The target was a DNA-binding response regulator of the OmpR family from Sphingobium jiangsuense, possibly represented by only one domain, and the binder was a nanobody (VHH). Residues are numbered sequentially along each chain, not by an antibody convention.

Target sequence: MNGETPAALDTRVERLHLLVVDAQAAAREAMARRFSHMRYDVILAENAATALEALSAWRFDVLLVDMGLTDPDGVETLRRMRVSGLLRGAPVLAIAPHGEDALALRALEAGADDHVAKPFDFDVVDLRLRHMVRRARRLEQMVRHNEALDARIARRAMELGETRAELEELRADRGRLISSIQALNEEIARLSGRLN

Starting nanobody: QVQLVETGGGLVQPGGSLRLSCAASGFPFRFSAMGWARQVPGKGLEWVSYIDQDGKAYYQDSVKGRFTISRDNAKSTVYLQMNSLKPEDTAVYYCATSPWNRIYDGDFDSWGQGTQVTVSS

Structure prediction before any mutation:
């Protein structure tokens, strides 16, 4: 170990769980080294099967997927991850070679939330990853809020139904009381007429 | 529920060899950097060696050329082959894991109980 901990590490920056999917071992090592110093906890996968295994084992905040994958390729890998349901809302940043606009478009169509071309600036990628995470979390919060509202509406509808049933019972009771009073008034009138 | 169990320690003469084993469970072993650290009497804990998930090995200068780290993902086991042992290598050796690659921050996430290695005439 180096034994050094960056003394000026900004603890206000949230530590994120990042899955990096890249076929090249040197690239995986380089990304793990750089992102670890930028407040990321990094898991590395070499292909689609390994990435899906990692997604089954852990929950991630964000993914970085290199489109240079093979067997299956990067586009099919993105598609498999999205269909699997294992992303759980985590956004995906696709890495494409410079000048590969068609591949970048296919990555976005297959489910990537954004893309970046090689060579890239790690500081720029860090900001993009964090922006994507914030956006994904805001969307998740909105969905949960809507679900809570739906539950409240359902409960209120049940309460209204119960209140209507109670009102119908009270109306029936009132009707029976009115009928009883009318019957008693008729009997009183009958008895009074017999006395003259 | 991470468990790391070291075996293979013992008493050996200078120049001898030992092979330490660490059986790991309770986490996805294949994604983890695995390593060995040691507690030398009178000194703090110091790293010895680690191996990343792709099998690339790293060594402290004082053990380079004498120690070999390896891993067997099928058995969820990491090994430290220690050759040409010196009295200075006497320590408690701990197996450690870094499933989130925190080794680049100079830290392991979990340690085992340790196994004593004594190199003595």
């Amino acid at each position: 170990m180096n034994g050094e901990t960056p003394a000026a590490l900004d603890t206000r920056v949230e530590r994120l769980h990042l899955l990096v999917v890249d076929a090249q071992a040197a690239a995986r090592e380089a990304m793990a080294r750089r992102f670890s110093h930028m407040r990321y906890d990094v898991i590395l996968a070499e292909n689609a099967a390994t990435a899906l295994e990692a997604l089954s084992a852990w929950r991630f905040d964000v993914l970085l997927v290199d489109m240079g994958l093979t067997d299956p390729d990067g586009v099919e890998t993105l598609r498999r991850m999205r269909v699997s349901g294992l992303l759980r809302g985590a956004p995906v940043l696709a890495i494409a070679p410079h000048g590969e606009d068609a591949l970048a478009l296919r990555a976005l169509e297959a489910g990537a939330d954004d893309h970046v071309a090689k060579p890239f600036d790690f500081d720029v990628v860090d900001l993009r990853l964090r922006h994507m995470v914030r956006r994904a979390r805001r969307l998740e919060q909105m969905v949960r809020h809507n679900e809570a509202l739906d539950a409240r509406i359902a409960r209120r509808a049940m309460e209204l139904g119960e209140t209507r049933a109670e009102l119908e019972e009270l109306r029936a009771d009132r009707g029976r009381l009115i009928s009883s009073i009318q019957a008693l008034n008729e009997e009183i009138a009958r008895l009074s007429g017999r006395l003259n | 529920q991470v468990q790391l169990v070291e075996t293979g320690g013992g008493l050996v003469q200078p120049g001898g060899s030992l092979r330490l084993s660490c059986a790991a469970s309770g986490f996805p072993f294949r994604f983890s950097a695995m390593g060995w650290a040691r507690q030398v009497p009178g000194k703090g804990l110091e790293w010895v060696s680690y191996i990343d998930q792709d099998g690339k090995a790293y060594y402290q200068d004082s053990v380079k050329g004498r120690f070999t780290i390896s891993r067997d993902n099928a058995k969820s086991t990491v090994y430290l082959q220690m050759n040409s042992l010196k009295p200075e290598d006497t320590a408690v050796y701990y197996c450690a894991t870094s499933p989130w690659n925190r080794i680049y921050d100079g830290d392991f996430d979990s340690w085992g109980q340790g196994t004593q290695v004594t190199v003595s005439s």

The site comprised a strand carrying Asp41 to Leu44, helical surfaces spanning Ala25 to His37 and Thr50 to Ala57, and neighbouring residues including Arg15, His17, Trp58 and Phe60. Initially, the binder's Phe31 (CDR1) and Trp100 (CDR3) lay against the target's Ile43 and Trp58, while CDR2 faced the target's Arg28, Glu29 and Leu44. All structures and binding effects described here were computed, not measured. Each round altered the incumbent, the best design up to that point.

In round 1, D54S/Y58N in CDR2 gave what was likely a poorer binder than the starting design. The binder's Asp54 had formed a salt bridge with the target's Arg28, albeit near the like-charged Glu46, and its Tyr58 had hydrogen-bonded to the target's Glu29. Neither replacement held a steady contact, suggesting that these small neutral side chains lacked the necessary charge or reach.

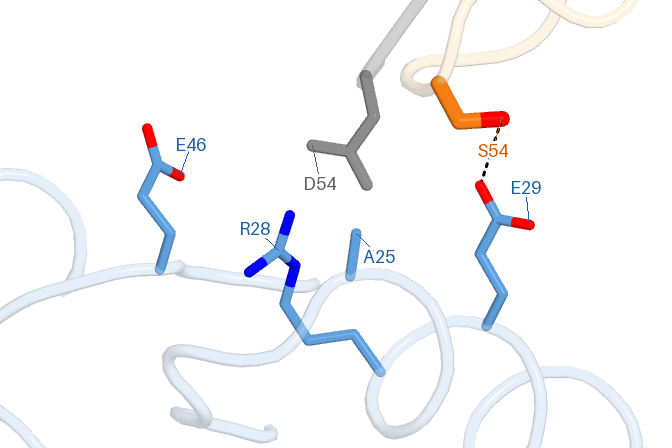
D54S near the target's Ala25, Arg28, Glu29 and Glu46, with the old side chain gray, the new one orange and target residues blue. These views use one predicted model apiece and draw its polar contacts as dashes; only those that persist from model to model count as bonds in the text.

Round 2 altered CDR3 by Y104E/D105L, and the predicted grip loosened. The Tyr104 ring had rested against the target's Ala32 and Arg33, and Asp105 had paired with the target's Arg15. Neither new residue engaged steadily, and the binder's Trp100 and Asn101 lost their hydrogen bonds to the target's Val42 backbone, implying a wider disturbance of the loop.

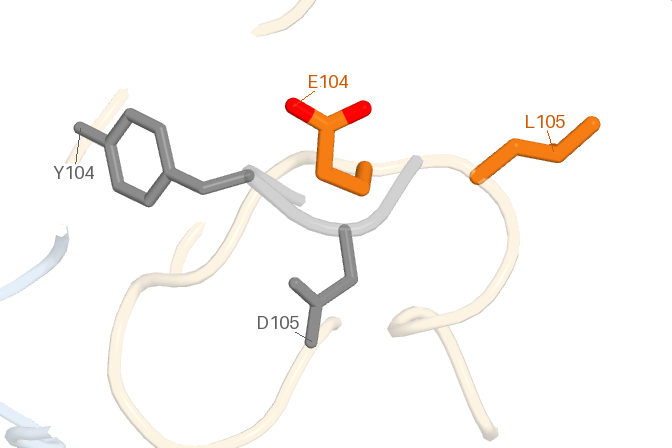
Y104E/D105L, with the old binder laid onto the new pose and no target residue close enough to be drawn.

For predicted binding, F31H/F108Y in round 3 was strongly detrimental. No reliable model of the complex emerged. The binder's Phe31 had nestled among the target's Ile43, Thr50, Glu53, Ala54 and Trp58, whereas Phe108 in CDR3 had no steady contact. A polar histidine in that largely nonpolar hollow was the more plausible cause, although the changes were not separated.

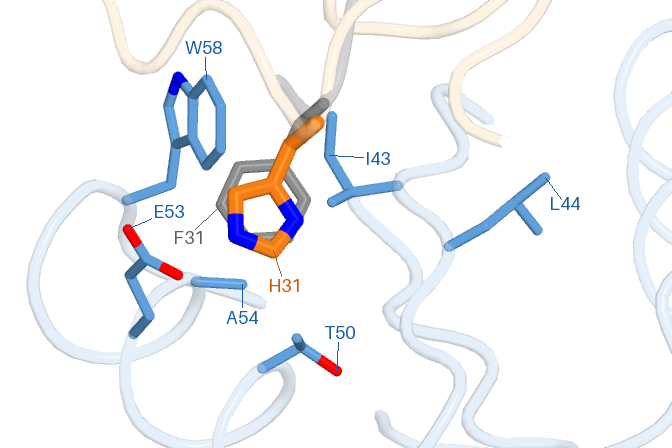
F31H among the target's Ile43, Leu44, Thr50, Glu53, Ala54 and Trp58.

P28I/Y58N, in round 4, yielded a likely better binder and became the incumbent. Pro28 in CDR1 had touched the target's Ala57 and Trp58; isoleucine retained only Trp58. The binder's Asn58 again made no bond to the target's Glu29, but its Arg30, Asp54 and Lys56 gained contacts with the target's Thr50, Ala25 and Glu29, respectively. Replacing the rigid proline may have let the loops settle differently, and the tyrosine was evidently dispensable in this setting.

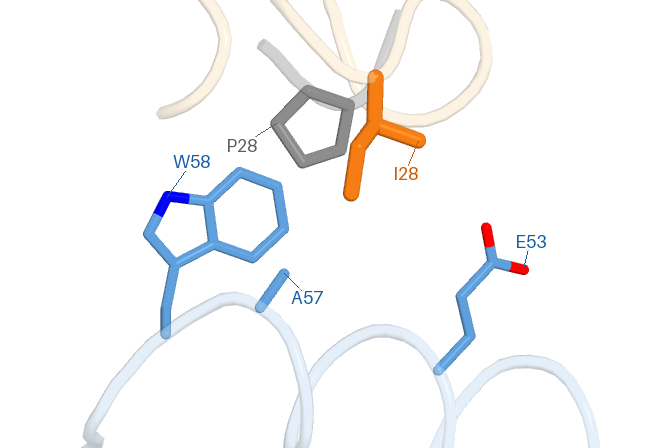
P28I beside the target's Glu53, Ala57 and Trp58.

Round 5 introduced P99R/I103V into CDR3, tightening the modelled grip, and both changes were carried forward. Pro99 had only grazed the target's Val42 and Ile43, and neither Ile103 nor the new residues made steady contact. The contacts did not explain the gain; an effect on loop shape was possible.

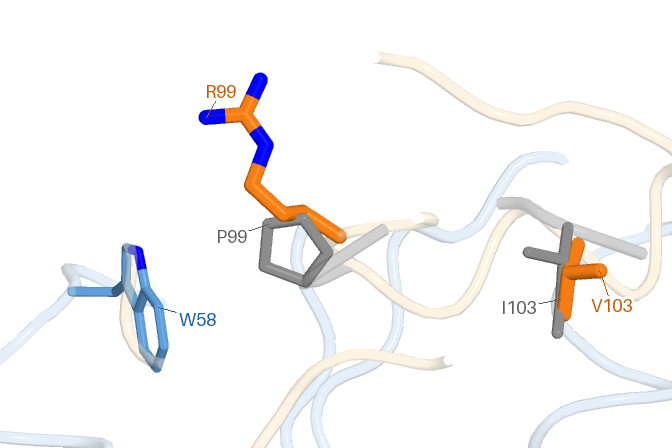
P99R/I103V, with the target's Trp58.

In round 6, Q53N/K56N in CDR2 was predicted to be highly detrimental. Gln53 had both hydrogen-bonded to the backbone of the target's Leu44 and nestled against that residue; the shorter asparagine kept only the bond. The binder's Asn56 still touched the target's Glu29 but, being uncharged, could not reproduce the lysine's salt bridge. The backbone bond between the binder's Trp100 and the target's Val42 also disappeared.

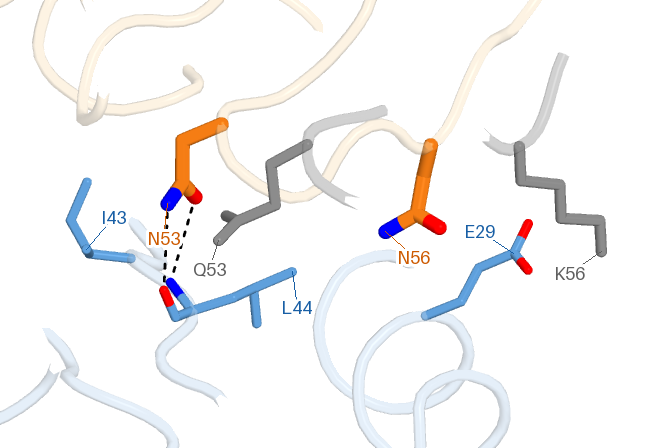
Q53N/K56N near the target's Glu29, Ile43 and Leu44.

K56T/Y104F, in round 7, produced a likely far poorer binder, for which no dependable binding geometry was found. In the incumbent, Lys56 paired with the target's Glu29, while Tyr104 lay across the target's Glu29, Ala32 and Arg33 and made a backbone hydrogen bond to His37. Phenylalanine preserved the ring, so the lost charge, the lost hydroxyl or both may have been responsible.

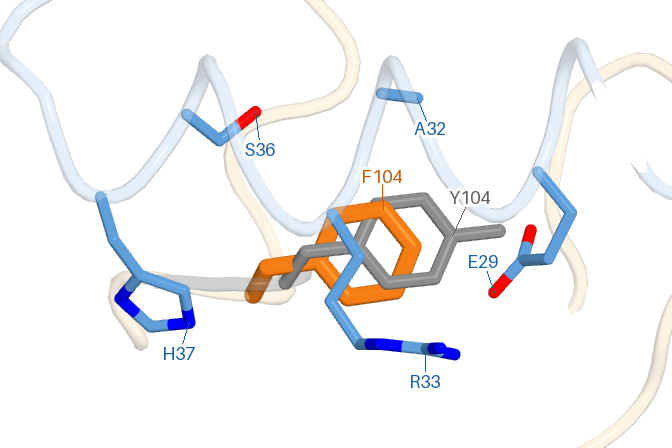
Y104F beside the target's Glu29, Ala32, Arg33, Ser36 and His37.

Round 8 applied Q53N/N58Y, and the computed grip slackened markedly. Once more, the binder's Asn53 kept the hydrogen bond to the target's Leu44 without the packing. The restored Tyr58 merely brushed the target's Glu29 and Arg33, little more than asparagine had done. Together with round 6, this suggested that glutamine's extra methylene mattered.

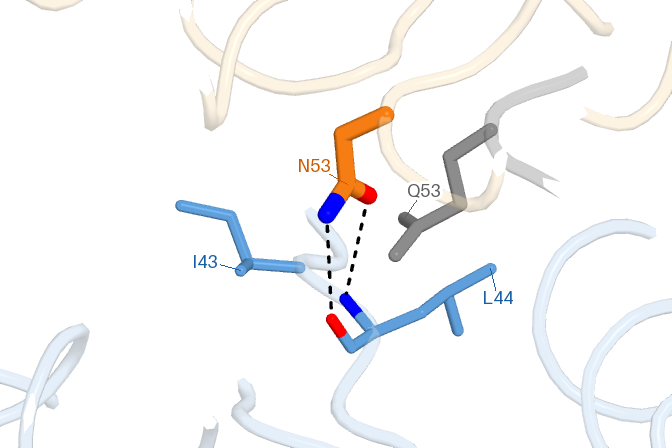
Q53N next to the target's Ile43 and Leu44.

For predicted binding, D52N/N58Y in round 9 was beneficial, and this design became the incumbent. Asp52 in CDR2 had placed a negative charge close to the target's Glu29; the similarly sized, neutral asparagine removed that repulsion and only just reached the glutamate. The binder's Tyr58 now hydrogen-bonded to Glu29, as did its Tyr104. Relieving the repulsion may have helped the glutamate accept these donors, though neither change was tested alone.

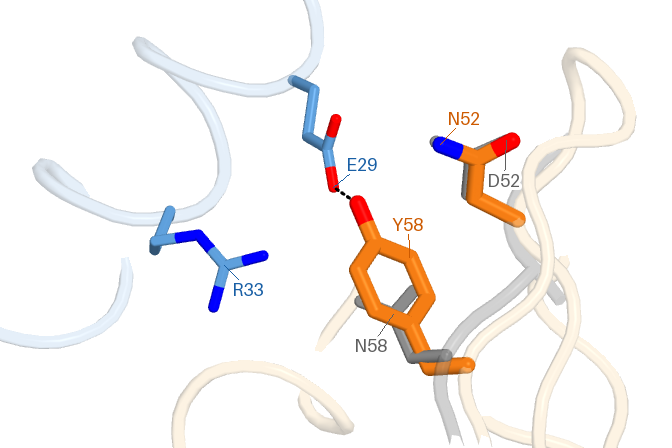
D52N/N58Y near the target's Glu29 and Arg33.

In round 10, A33G/K56N gave a design expected to bind much less well than the incumbent. Position 33 in CDR1 had no steady contact with either residue, but Asn56 forfeited the salt bridge to the target's Glu29. New bonds from the binder's Asn52 to that glutamate and from its Asp105 to the target's Arg15 apparently did not compensate. Glycine may also have made CDR1 too flexible.

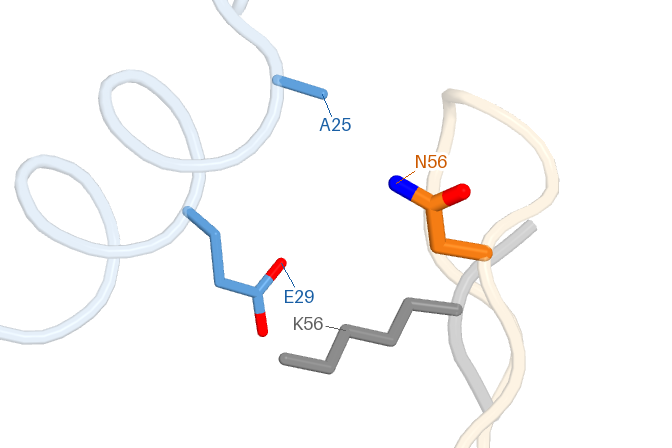
K56N near the target's Ala25 and Glu29.

The binder was altered by Q53N/Y104D in round 11, and its predicted hold weakened greatly, leaving no credible docked structure. Besides shortening the side chain facing the target's Leu44, this exchanged a ring that donated a hydrogen bond to the target's Glu29 for a carboxylate likely to repel it.

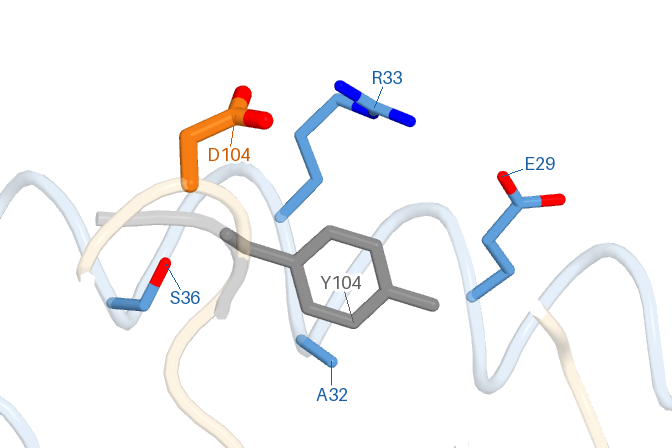
Y104D near the target's Glu29, Ala32, Arg33 and Ser36.

F31I/Y104W, in round 12, was strongly detrimental to modelled binding. Of the target hollow occupied by Phe31, isoleucine reached only Trp58. Tryptophan at 104 touched only the target's Arg33, giving up the tyrosine's contacts with Glu29, Ala32 and His37. Both positions thus appeared to need a particular shape as well as hydrophobicity.

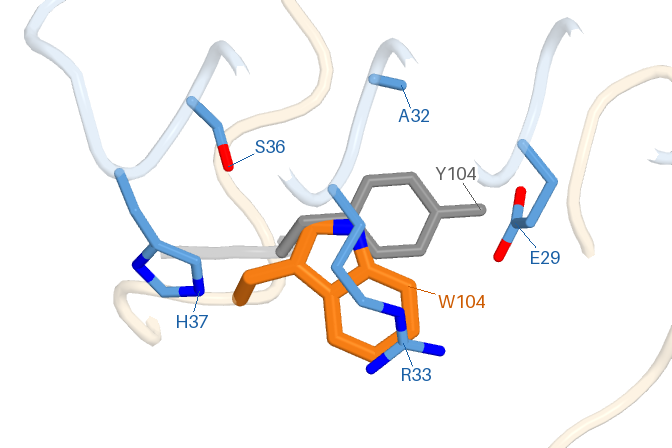
Y104W beside the target's Glu29, Ala32, Arg33, Ser36 and His37.

In round 13, Y50D/D105N made a likely much poorer binder. Both original residues were by then marginal to the interface, Tyr50 in CDR2 skimming the target's Arg33. Asp50 made no steady contact, while Asn105 settled against the target's Ser36 and hydrogen-bonded to its backbone. However, the salt bridge from the binder's Lys56 to the target's Glu29 vanished, perhaps because losing the tyrosine ring unsettled CDR2.

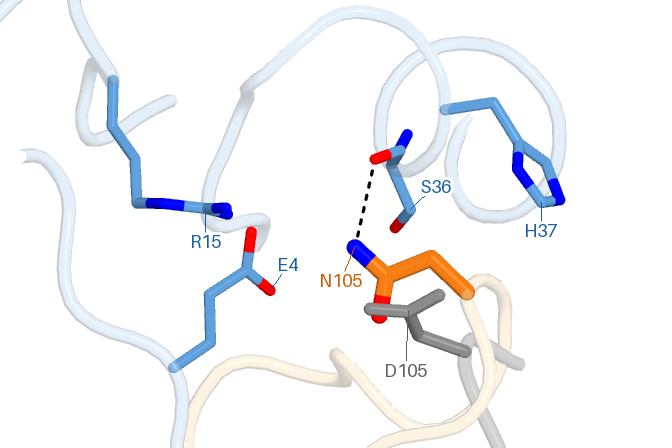
D105N near the target's Glu4, Arg15, Ser36 and His37.

With Y50N/Y104L in round 14, the predicted grip loosened considerably. The binder's Asn50 made no steady contact, and Leu104, lacking ring and hydroxyl, retained only the target's Arg33. The backbone bond to the target's Val42 passed from the binder's Trp100 to Asn101, suggesting that CDR3 had slipped along the strand.

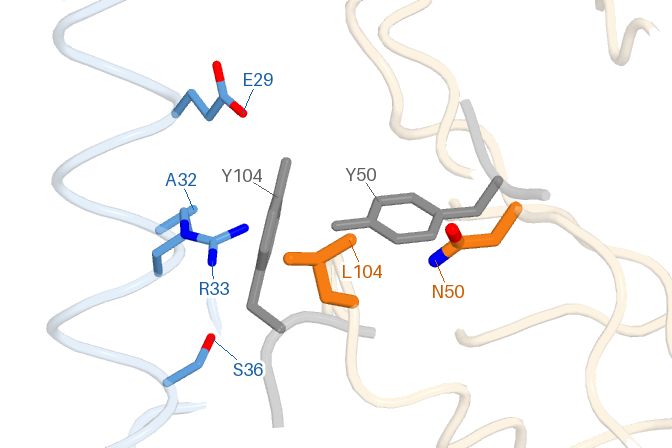
Y50N/Y104L near the target's Glu29, Ala32, Arg33 and Ser36.

For computed binding, R30L/D54L in round 15 was severely detrimental. The complex could not be modelled with confidence. The binder's Arg30 and Asp54 had formed salt bridges with the target's Glu53 and Arg28, respectively, which leucine could not replace. As in round 1, any relief of repulsion from the target's Glu46 seemed insufficient to offset the losses.

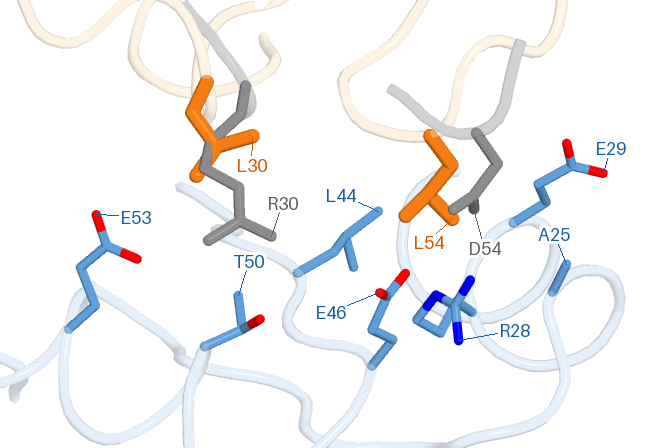
R30L/D54L near the target's Ala25, Arg28, Glu29, Leu44, Glu46, Thr50 and Glu53.

Y58F/N101L, in round 16, gave a design predicted to bind far less well. The binder's Phe58 touched the target's Glu29 but had no hydroxyl to bond with it. Asn101 in CDR3 had contacted the target's Ala32 and hydrogen-bonded to Ser36 and the Val42 backbone; leucine instead leaned against Leu44. The binder's Lys56 also lost its salt bridge. Nonpolar contact appeared a poor substitute for this polar network.

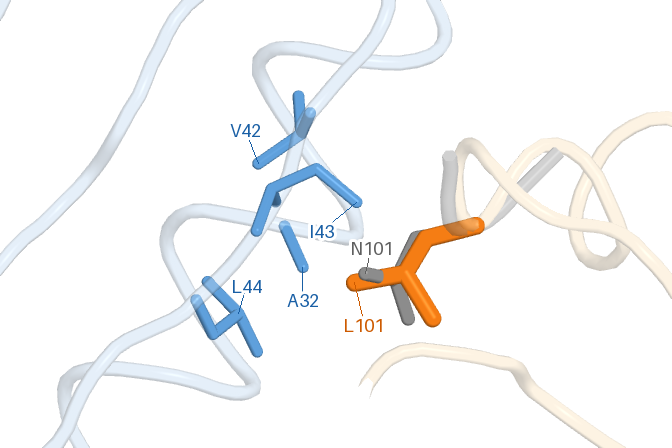
N101L among the target's Ala32, Val42, Ile43 and Leu44.

Round 17 altered CDR1 by R30F/F31A, sharply weakening the expected grip and leaving the binder's placement uncertain. The changes removed the charge paired with the target's Glu53 and the ring lodged between the target's Ile43 and Trp58. An aromatic residue one position earlier apparently could not stand in for it.

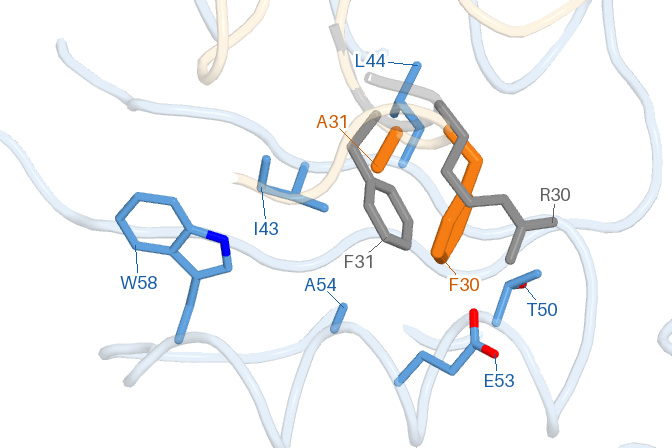
R30F/F31A near the target's Ile43, Leu44, Thr50, Glu53, Ala54 and Trp58.

The best design was therefore that of round 9, carrying P28I/D52N/P99R/I103V, with Tyr58 restored. It was predicted to bind far better than the starting nanobody, through a confidently modelled interface.

Final nanobody: QVQLVETGGGLVQPGGSLRLSCAASGFIFRFSAMGWARQVPGKGLEWVSYINQDGKAYYQDSVKGRFTISRDNAKSTVYLQMNSLKPEDTAVYYCATSRWNRVYDGDFDSWGQGTQVTVSS

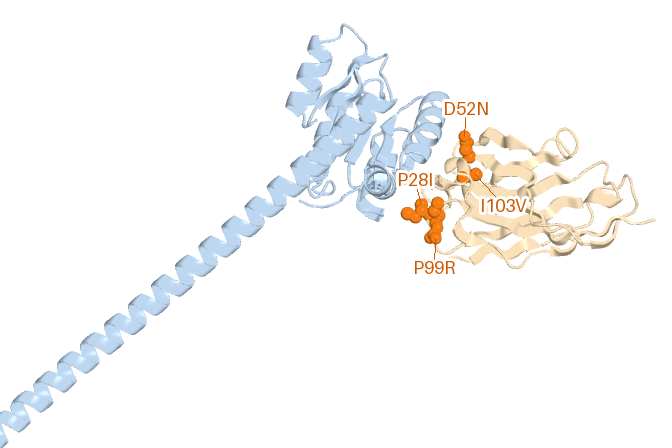
The whole final complex, with the target pale blue, the binder pale orange and side chains differing from the start as orange spheres.

Because changes came in pairs, the preferences at individual positions remained inferences. The predictions favored an aromatic core on the binder: Phe31 in the hollow by the target's Ile43 and Trp58, and Trp100, never varied, against the target's His17, Asp41 to Ile43, Trp58 and Phe60. Beside this core, the binder's Gln53 and Asn101 supplied amides that bonded to the strand's exposed backbone. Around it, the binder's Arg30, Asp54 and the unvaried Arg102 complemented the target's Glu53, Arg28 and Asp41. The target's Glu29 was best met by a positive Lys56, the hydroxyls of Tyr58 and Tyr104, and a neutral residue at binder position 52. The predictions also favored keeping the binder's Tyr50, Ile28, Arg99 and Val103, despite their sparse or absent contacts. They argued against acidic side chains near the target's Glu29, shortening Gln53, replacing Phe31 or Tyr104 even with similar residues, and trading the binder's salt bridges or backbone-binding amides for nonpolar bulk.